The target is a DUF2218 domain-containing protein from Cyanophyceae: MNHQPFSTQGSSAAFEKEALKRFRQLTALLPSRCQIYREVWGESTVLTLDFEACPTQLATVKDQAMMLLLVADHLGLAQSLLFRLGPKIEGWINFATTDS

The starting binder is a nanobody: QVQLVESGGALVQPGGSLRLSCAASGFTRPTLAERWYRQAPGKEREWVAGILPVLDDISYEDSVEGRFTISRDDARNTVYLQMNSLKPEDTAVYYCTKTTLSPGGTPGTRYWGQGTQVTVSS

This is the structural model for those sequences.
């Protein structure tokens, strides 16, 4: 079984900072207090949206999870999203796989 | 039966240009994303360029920005990758992909073509 890890485009901190900035710009719905960062989950990298500082906005943003995932993938940030309230995981979304 | 077919790969001198085509057929579900990937021998597959139709946005990997242009011809159901100022580092098999809406609420299913070889060598 071939497992291909997520390839980090321009793996520097500068690339990631610019991609995250574009992510906020393209989605236009993330609260400024929602922290976004990449984290390693097993052999994959996910984009984490942490609502600990803005918990009442989690449900509204999760309603747009498909759009958020598409933008993250489009920018080369991740192919999965993780929704957090600090240490609590509140949701997970990824693409369905058929051929890879 | 869905199908993606890449064409246009060739051997070219450094500094040269190529246009790759990706013809799609048999797709009935909405398109969520279209992009090009590449894979050099012994290396991981890497993202090159993509179109996100819902936001009408195009994105490029840093090393190709300014040199490569992705575009779409809806009438021909074809995606292109115009590659200019080619470098030996661009040598790879190039794959087009299409992501469509999946049944059951996940964003999508990604389909891959068979690939077309681009070789940049003096």
């Amino acid at each position: 079984m071939n497992h291909q890890p997520f390839s980090t485009q321009g793996s520097s901190a500068a690339f990631e900072k610019e991609a995250l900035k574009r992510f906020r710009q393209l989605t236009a719905l993330l609260p400024s207090r929602c922290q976004i960062y990449r984290e390693v989950w097993g052999e994959s990298t996910v984009l984490t949206l942490d609502f600990e500082a803005c918990p009442t906005q989690l449900a509204t943003v999760k309603d747009q999870a498909m759009m958020l995932l598409l933008v993250a993938d489009h920018l080369g940030l991740a192919q999965s999203l993780l929704f957090r309230l600090g240490p609590k995981i509140e949701g997970w979304i990824n693409f369905a796989t058929t051929d890879s | 039966q869905v199908q993606l077919v890449e064409s246009g790969g060739a051997l070219v001198q450094p500094g040269g240009s190529l246009r790759l085509s990706c013809a799609a057929s048999g797709f009935t579900r909405p398109t969520l994303a279209e992009r090009w990937y590449r894979q050099a021998p012994g290396k991981e597959r890497e993202w090159v360029a993509g179109i996100l139709p819902v936001l009408d946005d195009i994105s490029y990997e840093d090393s190709v920005e300014g040199r490569f242009t992705i575009s779409r011809d809806d009438a021909r159901n074809t995606v292109y990758l115009q590659m200019n100022s080619l470098k030996p580092e661009d040598t790879a098999v190039y794959y087009c992909t299409k992501t469509t809406l999946s049944p059951g609420g996940t964003p999508g299913t990604r389909y891959w073509g068979q690939g077309t070889q681009v070789t940049v060598s003096s």

Numbering runs sequentially along each chain, without an antibody scheme. The site centres on a helical stretch of the target bearing hydrophobic M66, L69, L70 and V71, followed by polar D73 and H74. The nanobody's CDR1 meets this stretch, CDR2 spans it and target R22 and L26, and CDR3 extends to a target loop around F95. All structures and binding outcomes here are computed predictions, with nothing measured at the bench. Each design is made from the best so far, called the reference, and compared with it.

The first design combines V54S, I58V and R110H, and predicted affinity holds level. Binder position 54 loses contact with target M67, while 58 stays peripheral. Histidine at 110 gives up the salt bridge to target D73 but gains packing on F95 and a backbone hydrogen bond to A96. Gains may offset losses, and the start remains the reference.

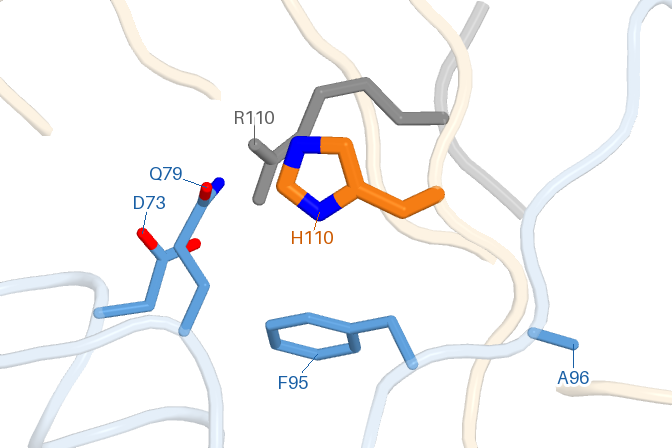
R110H beside target D73, Q79, F95 and A96, with the old side chain gray, the new one orange and target residues blue. Here and below, any dashes link polar atoms that lie close in one sampled model; the description keeps to bonds found in a majority of the models.

With G108L in CDR3, predicted affinity rises. Glycine offers only a backbone hydrogen bond to target A96. Leucine keeps that bond and lies against target M66, L69, L70 and F95, probably helping by covering hydrophobic surface between helix and loop. The change is carried forward.

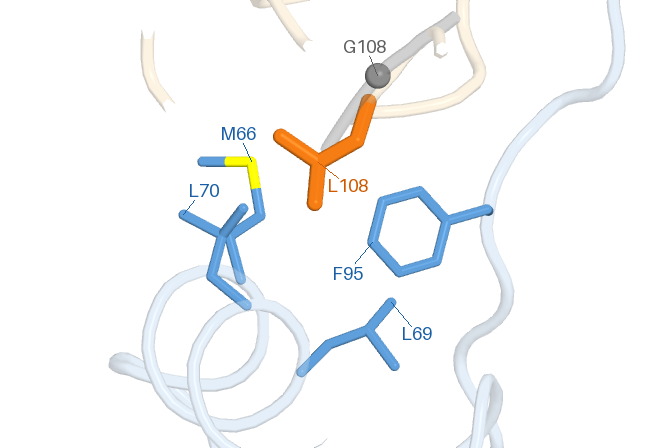
G108L among target M66, L69, L70 and F95.

Next door, P107R is predicted to be helpful. In the reference, the proline only grazes target N94. Arginine hydrogen-bonds to N94 and to the backbone of N94 and F95, and rests against A96. A long hydrogen-bond donor plausibly suits the exposed carbonyls of a loop. This design becomes the reference.

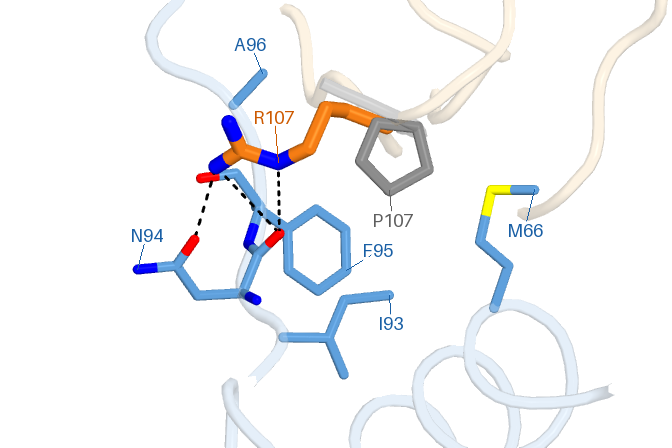
P107R near target N94, F95 and A96.

Together, E34L, S102N and T109V raise predicted affinity. Binder positions 34 and 102 make no lasting target contact before or after, and valine at 109 touches target T98 as threonine does. The contacts do not explain the gain, and no single change can take the credit. All three enter the reference.

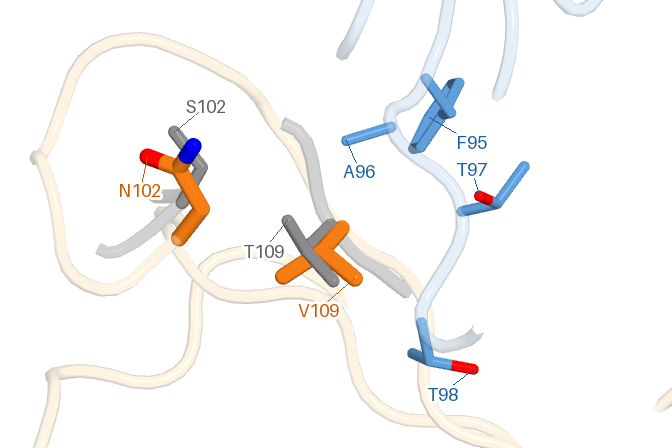
T109V and S102N with target F95, A96, T97 and T98.

R110L is predicted to be very harmful. The arginine forms a salt bridge with target D73, hydrogen-bonds to Q79 and leans on F95. With leucine, the binder cannot be placed reliably. A likely reason is that leucine offers nothing to either polar partner. Arginine stays.

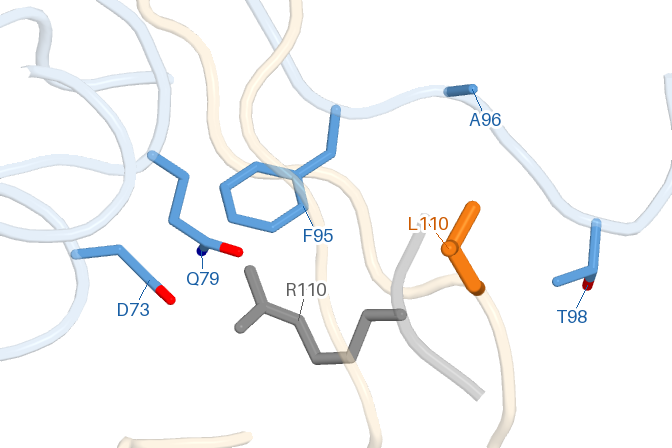
R110L overlaid on the reference pose, near target D73, Q79 and F95.

In CDR2, D57H lowers predicted affinity. Aspartate pairs with the charge of target R22, touches L26 and hydrogen-bonds to H74. Histidine keeps contact with L26 and H74, even adding a backbone hydrogen bond to the latter, but no longer engages R22. That loss probably outweighs the addition.

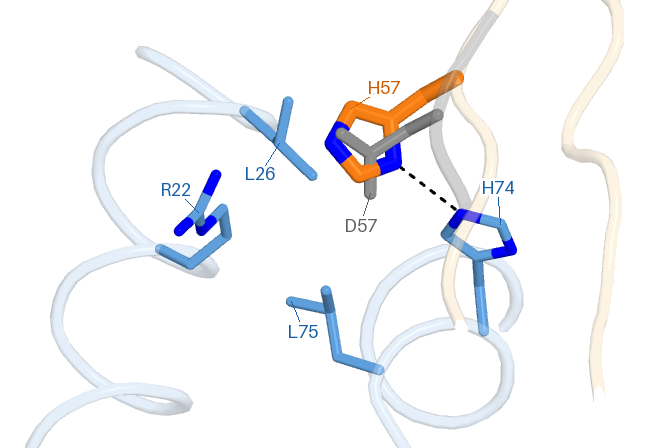
D57H beside target R22, L26 and H74.

With D57R, predicted affinity falls sharply. Of the aspartate's contacts, only packing against target L26 survives, and binder R35 and S59 lose their hydrogen bonds to the backbone of target H74. A long, positive side chain beside target R22 probably brings both repulsion and crowding.

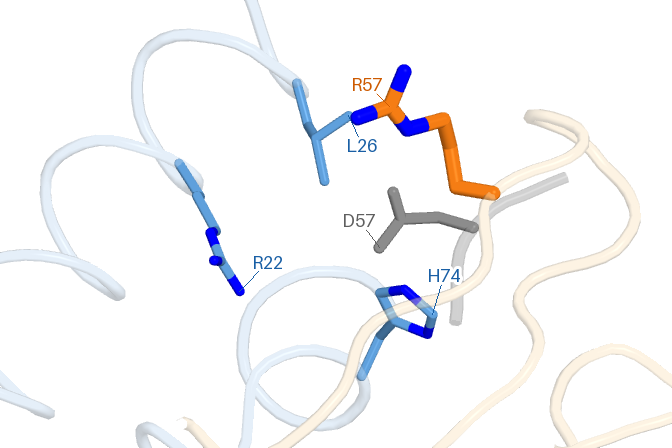
D57R with target R22, L26 and H74.

Back in CDR3, R107L is predicted to be harmful. Leucine still lies against target A96, but its side chain cannot reproduce arginine's hydrogen bonds to N94 and the F95 backbone. This suggests that the polar tip of arginine contributes something packing alone cannot supply.

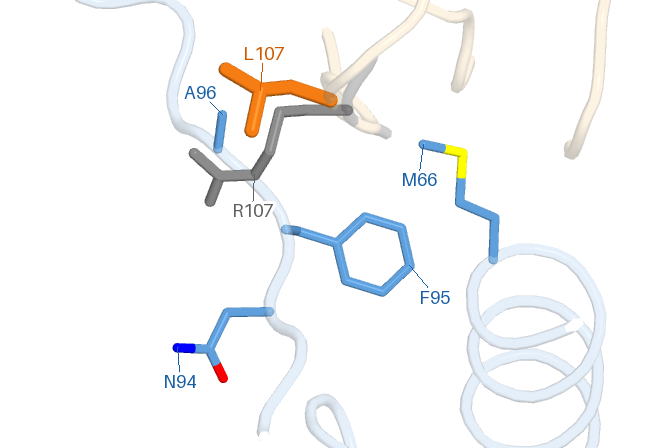
R107L near target N94, F95 and A96.

Predicted affinity falls with L52N. This CDR2 leucine sits against target V71 and H74, whereas asparagine retains only H74. The two side chains are similar in size, so the likely cost is putting a polar amide where the helix presents a hydrophobic valine.

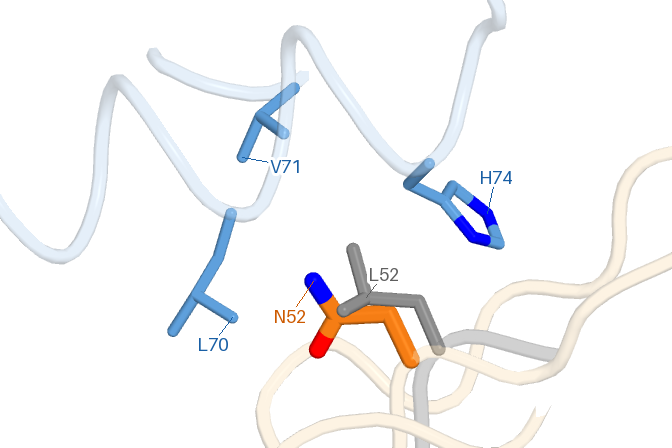
L52N beside target L70, V71 and H74.

At the same position, L52R makes predicted affinity drop steeply. No dependable model of the complex emerges, so the new contacts are unknown. The spot leucine occupies against target V71 and H74 presumably accommodates a long, charged group poorly. The reference keeps leucine.

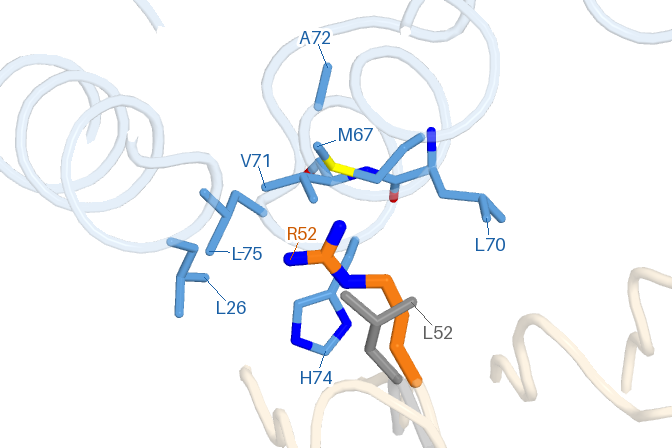
L52R overlaid on the reference pose, among target L70, V71 and H74.

V109I is predicted to be harmless, with no clear benefit. Isoleucine keeps valine's contact with target T98 and also reaches A96, while binder W47 loses touch with target F15. There seems to be room for a slightly larger side chain, but the reference is unchanged.

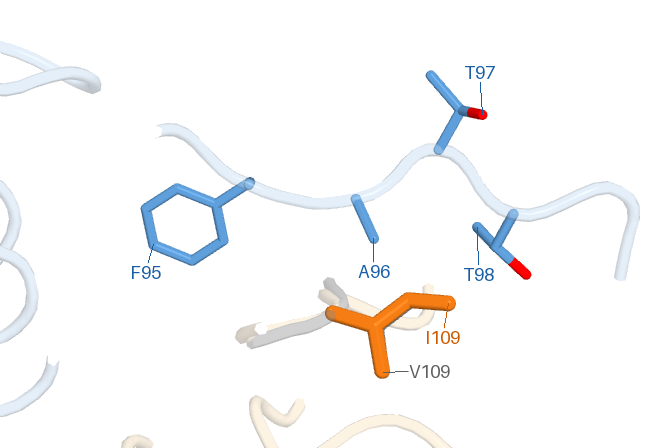
V109I alongside target A96 and T98.

Combining L52H, D57Q and R107L is predicted to be severely harmful. The replaced residues contact target V71, R22 and N94 respectively, among others, and the new design has no trustworthy placement. R107L is unfavorable alone, but the share of each change in this larger loss cannot be separated.

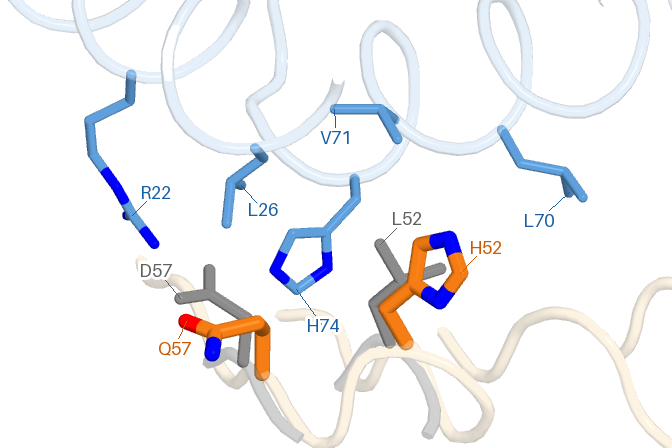
D57Q and L52H with target R22, L26, V71 and H74.

With R35K, I58P and R110N, predicted affinity falls a long way. Lysine at 35 preserves the salt bridge to target D73 but drops the hydrogen bonds to the D73 and H74 backbone. Asparagine at 110 keeps target F95 while losing D73 and Q79, and binder position 58 remains marginal. A thinner polar network may be responsible, though proline could also strain the binder's backbone.

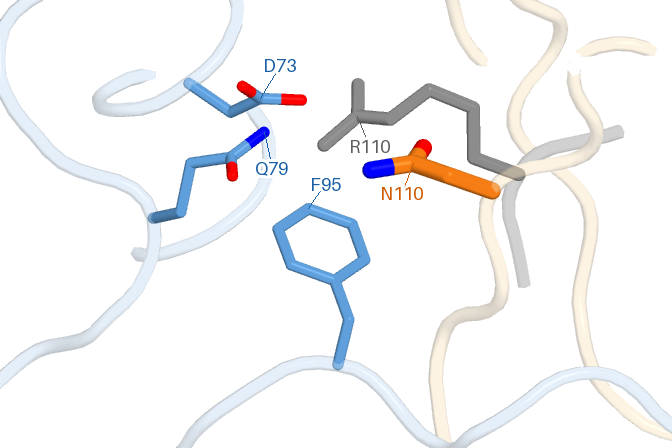
R110N near target D73, Q79 and F95.

D57S leaves predicted affinity about the same. Serine replaces the salt bridge to target R22 with a hydrogen bond and maintains contact with L26 and H74. Set beside histidine and arginine, this suggests that a compact polar residue engaging both R22 and H74 is enough, even without negative charge. The reference retains aspartate.

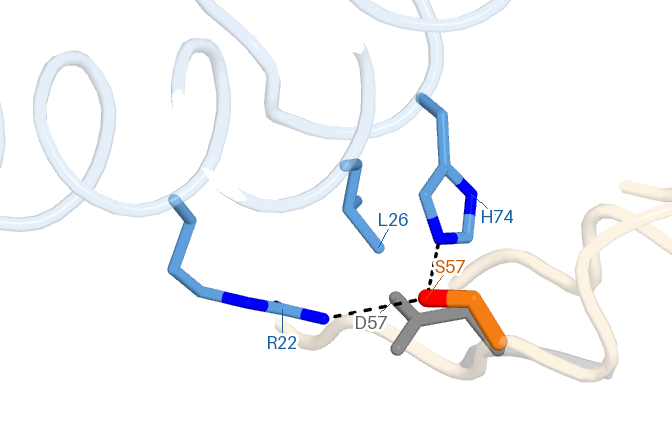
D57S beside target R22, L26 and H74.

The aromatic set L32W, R107Y and L108F lowers predicted affinity. Tryptophan at 32 meets target L70 as leucine does. Tyrosine at 107 lacks arginine's hydrogen bonds to the target loop, and phenylalanine at 108 loses target L69 and the backbone bond to A96. Either CDR3 change could contribute, but neither is isolated here.

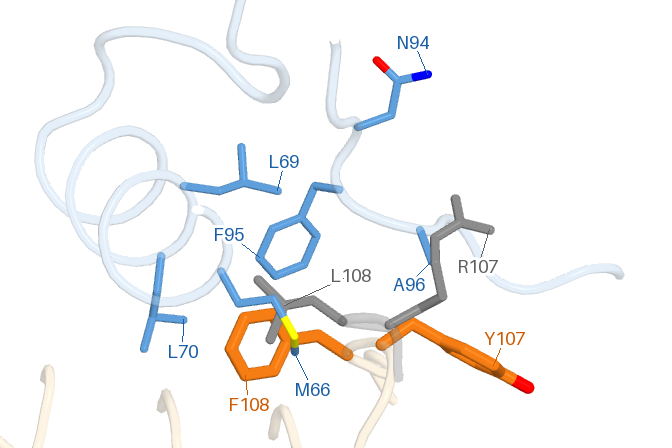
L108F and R107Y with target M66, L69, L70, N94, F95 and A96.

R107I is predicted to be strongly harmful. The hydrogen bonds to target N94 and F95 vanish, and isoleucine hardly reaches A96. The binder also shifts, with its R35 and S59 losing hydrogen bonds to the target helix backbone. Branching close to the main chain may explain why isoleucine fares worse than leucine.

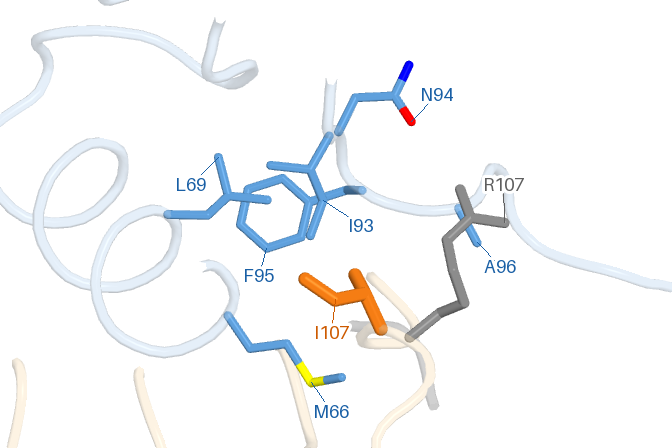
R107I near target N94, F95 and A96.

With L55W in CDR2, predicted affinity declines. Leucine touches target L26; tryptophan keeps this contact, hydrogen-bonds to the L26 backbone and extends to M67 and V71. These contacts do not account for the decline, a reminder that touching more of the target need not improve a design.

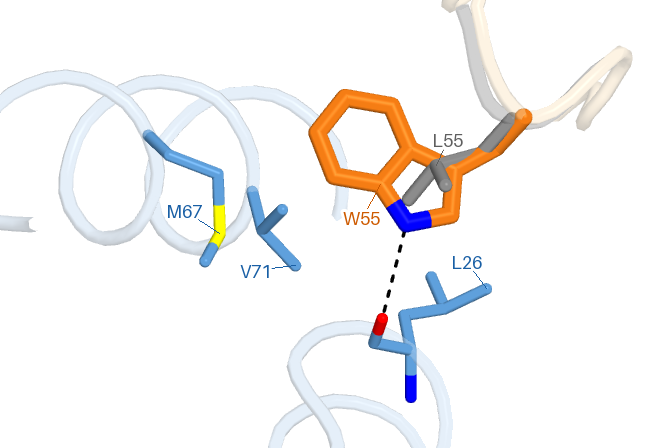
L55W among target L26, M67 and V71.

L55H, L108W and Y111T together bring a large fall in predicted affinity. Histidine adds a hydrogen bond to the backbone of target L26, tryptophan trades target L69 for M67, and binder position 111 stays at the fringe. Meanwhile, binder L101 leaves target M66 and binder R107 loses its loop hydrogen bonds. The bulky tryptophan may displace its neighbours, although it is not tested alone.

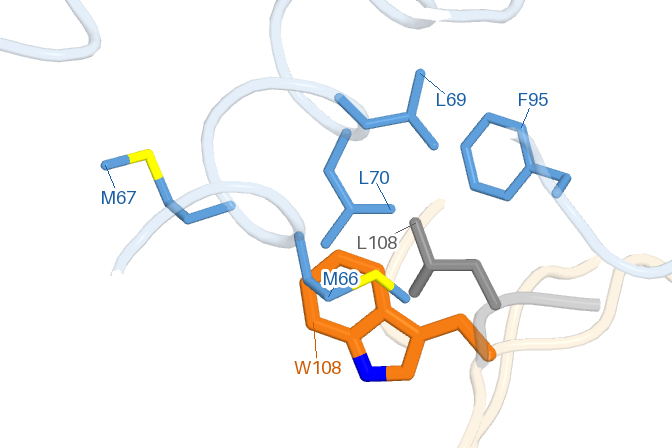
L108W with target M66, M67, L69, L70 and F95.

A design carrying R35L, G50Y and D57T is predicted to be much weaker. It removes the charges that pair with target D73 and R22, and puts a large ring where glycine only brushes target H74. The complex cannot be modelled with confidence, so lost polar contacts and crowding both remain possible causes.

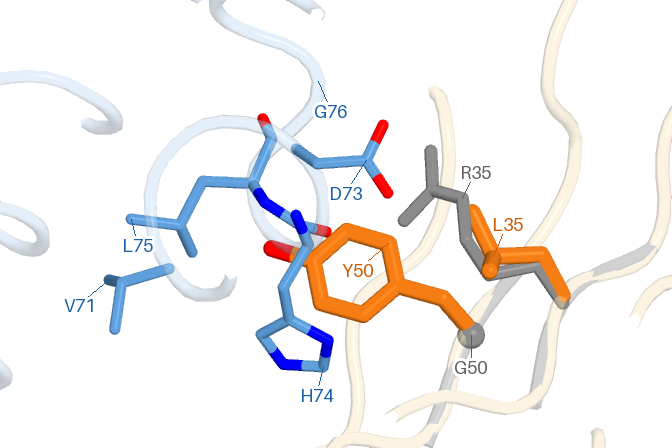
R35L and G50Y overlaid on the reference pose, near target D73, H74 and L75.

The best design overall carries E34L, S102N, P107R, G108L and T109V. Its interface is modelled confidently, and its predicted affinity is far above that of the start. Its sequence is: QVQLVESGGALVQPGGSLRLSCAASGFTRPTLALRWYRQAPGKEREWVAGILPVLDDISYEDSVEGRFTISRDDARNTVYLQMNSLKPEDTAVYYCTKTTLNPGGTRLVRYWGQGTQVTVSS

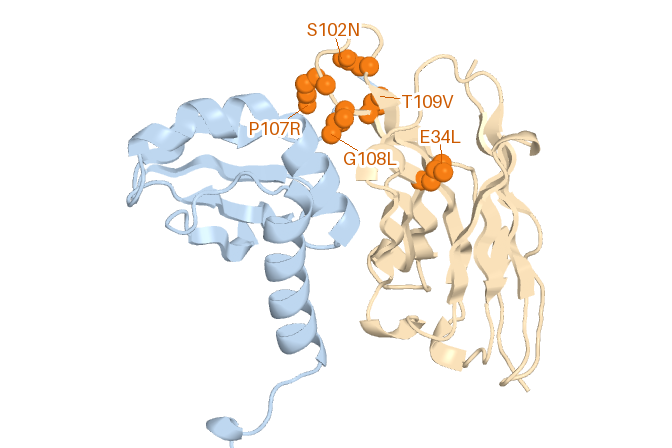
The whole final complex, with the target pale blue, the binder pale orange and side chains that differ from the start shown as orange spheres.

Against this target, the predictions favor moderately sized hydrophobic side chains on the helix, flanked by well-placed polar groups. Leucine at binder position 108 covers target M66, L69, L70 and F95, and leucine at 52 covers target V71. Arginines at binder positions 35 and 110 pair with target D73, while arginine at 107 hydrogen-bonds to the target loop at N94 and F95. Binder position 57 does best with a small polar residue, aspartate or serine, linking target R22 and H74, and binder position 109 accepts valine or isoleucine.

The predictions disfavor polar or charged residues at binder position 52, histidine or arginine at 57, aliphatic replacements at 107, and leucine at 110, although histidine at 110 is tolerated in one combination. They also argue against tryptophan at 55 and, less certainly because the evidence comes from combined changes, aromatic bulk at 108.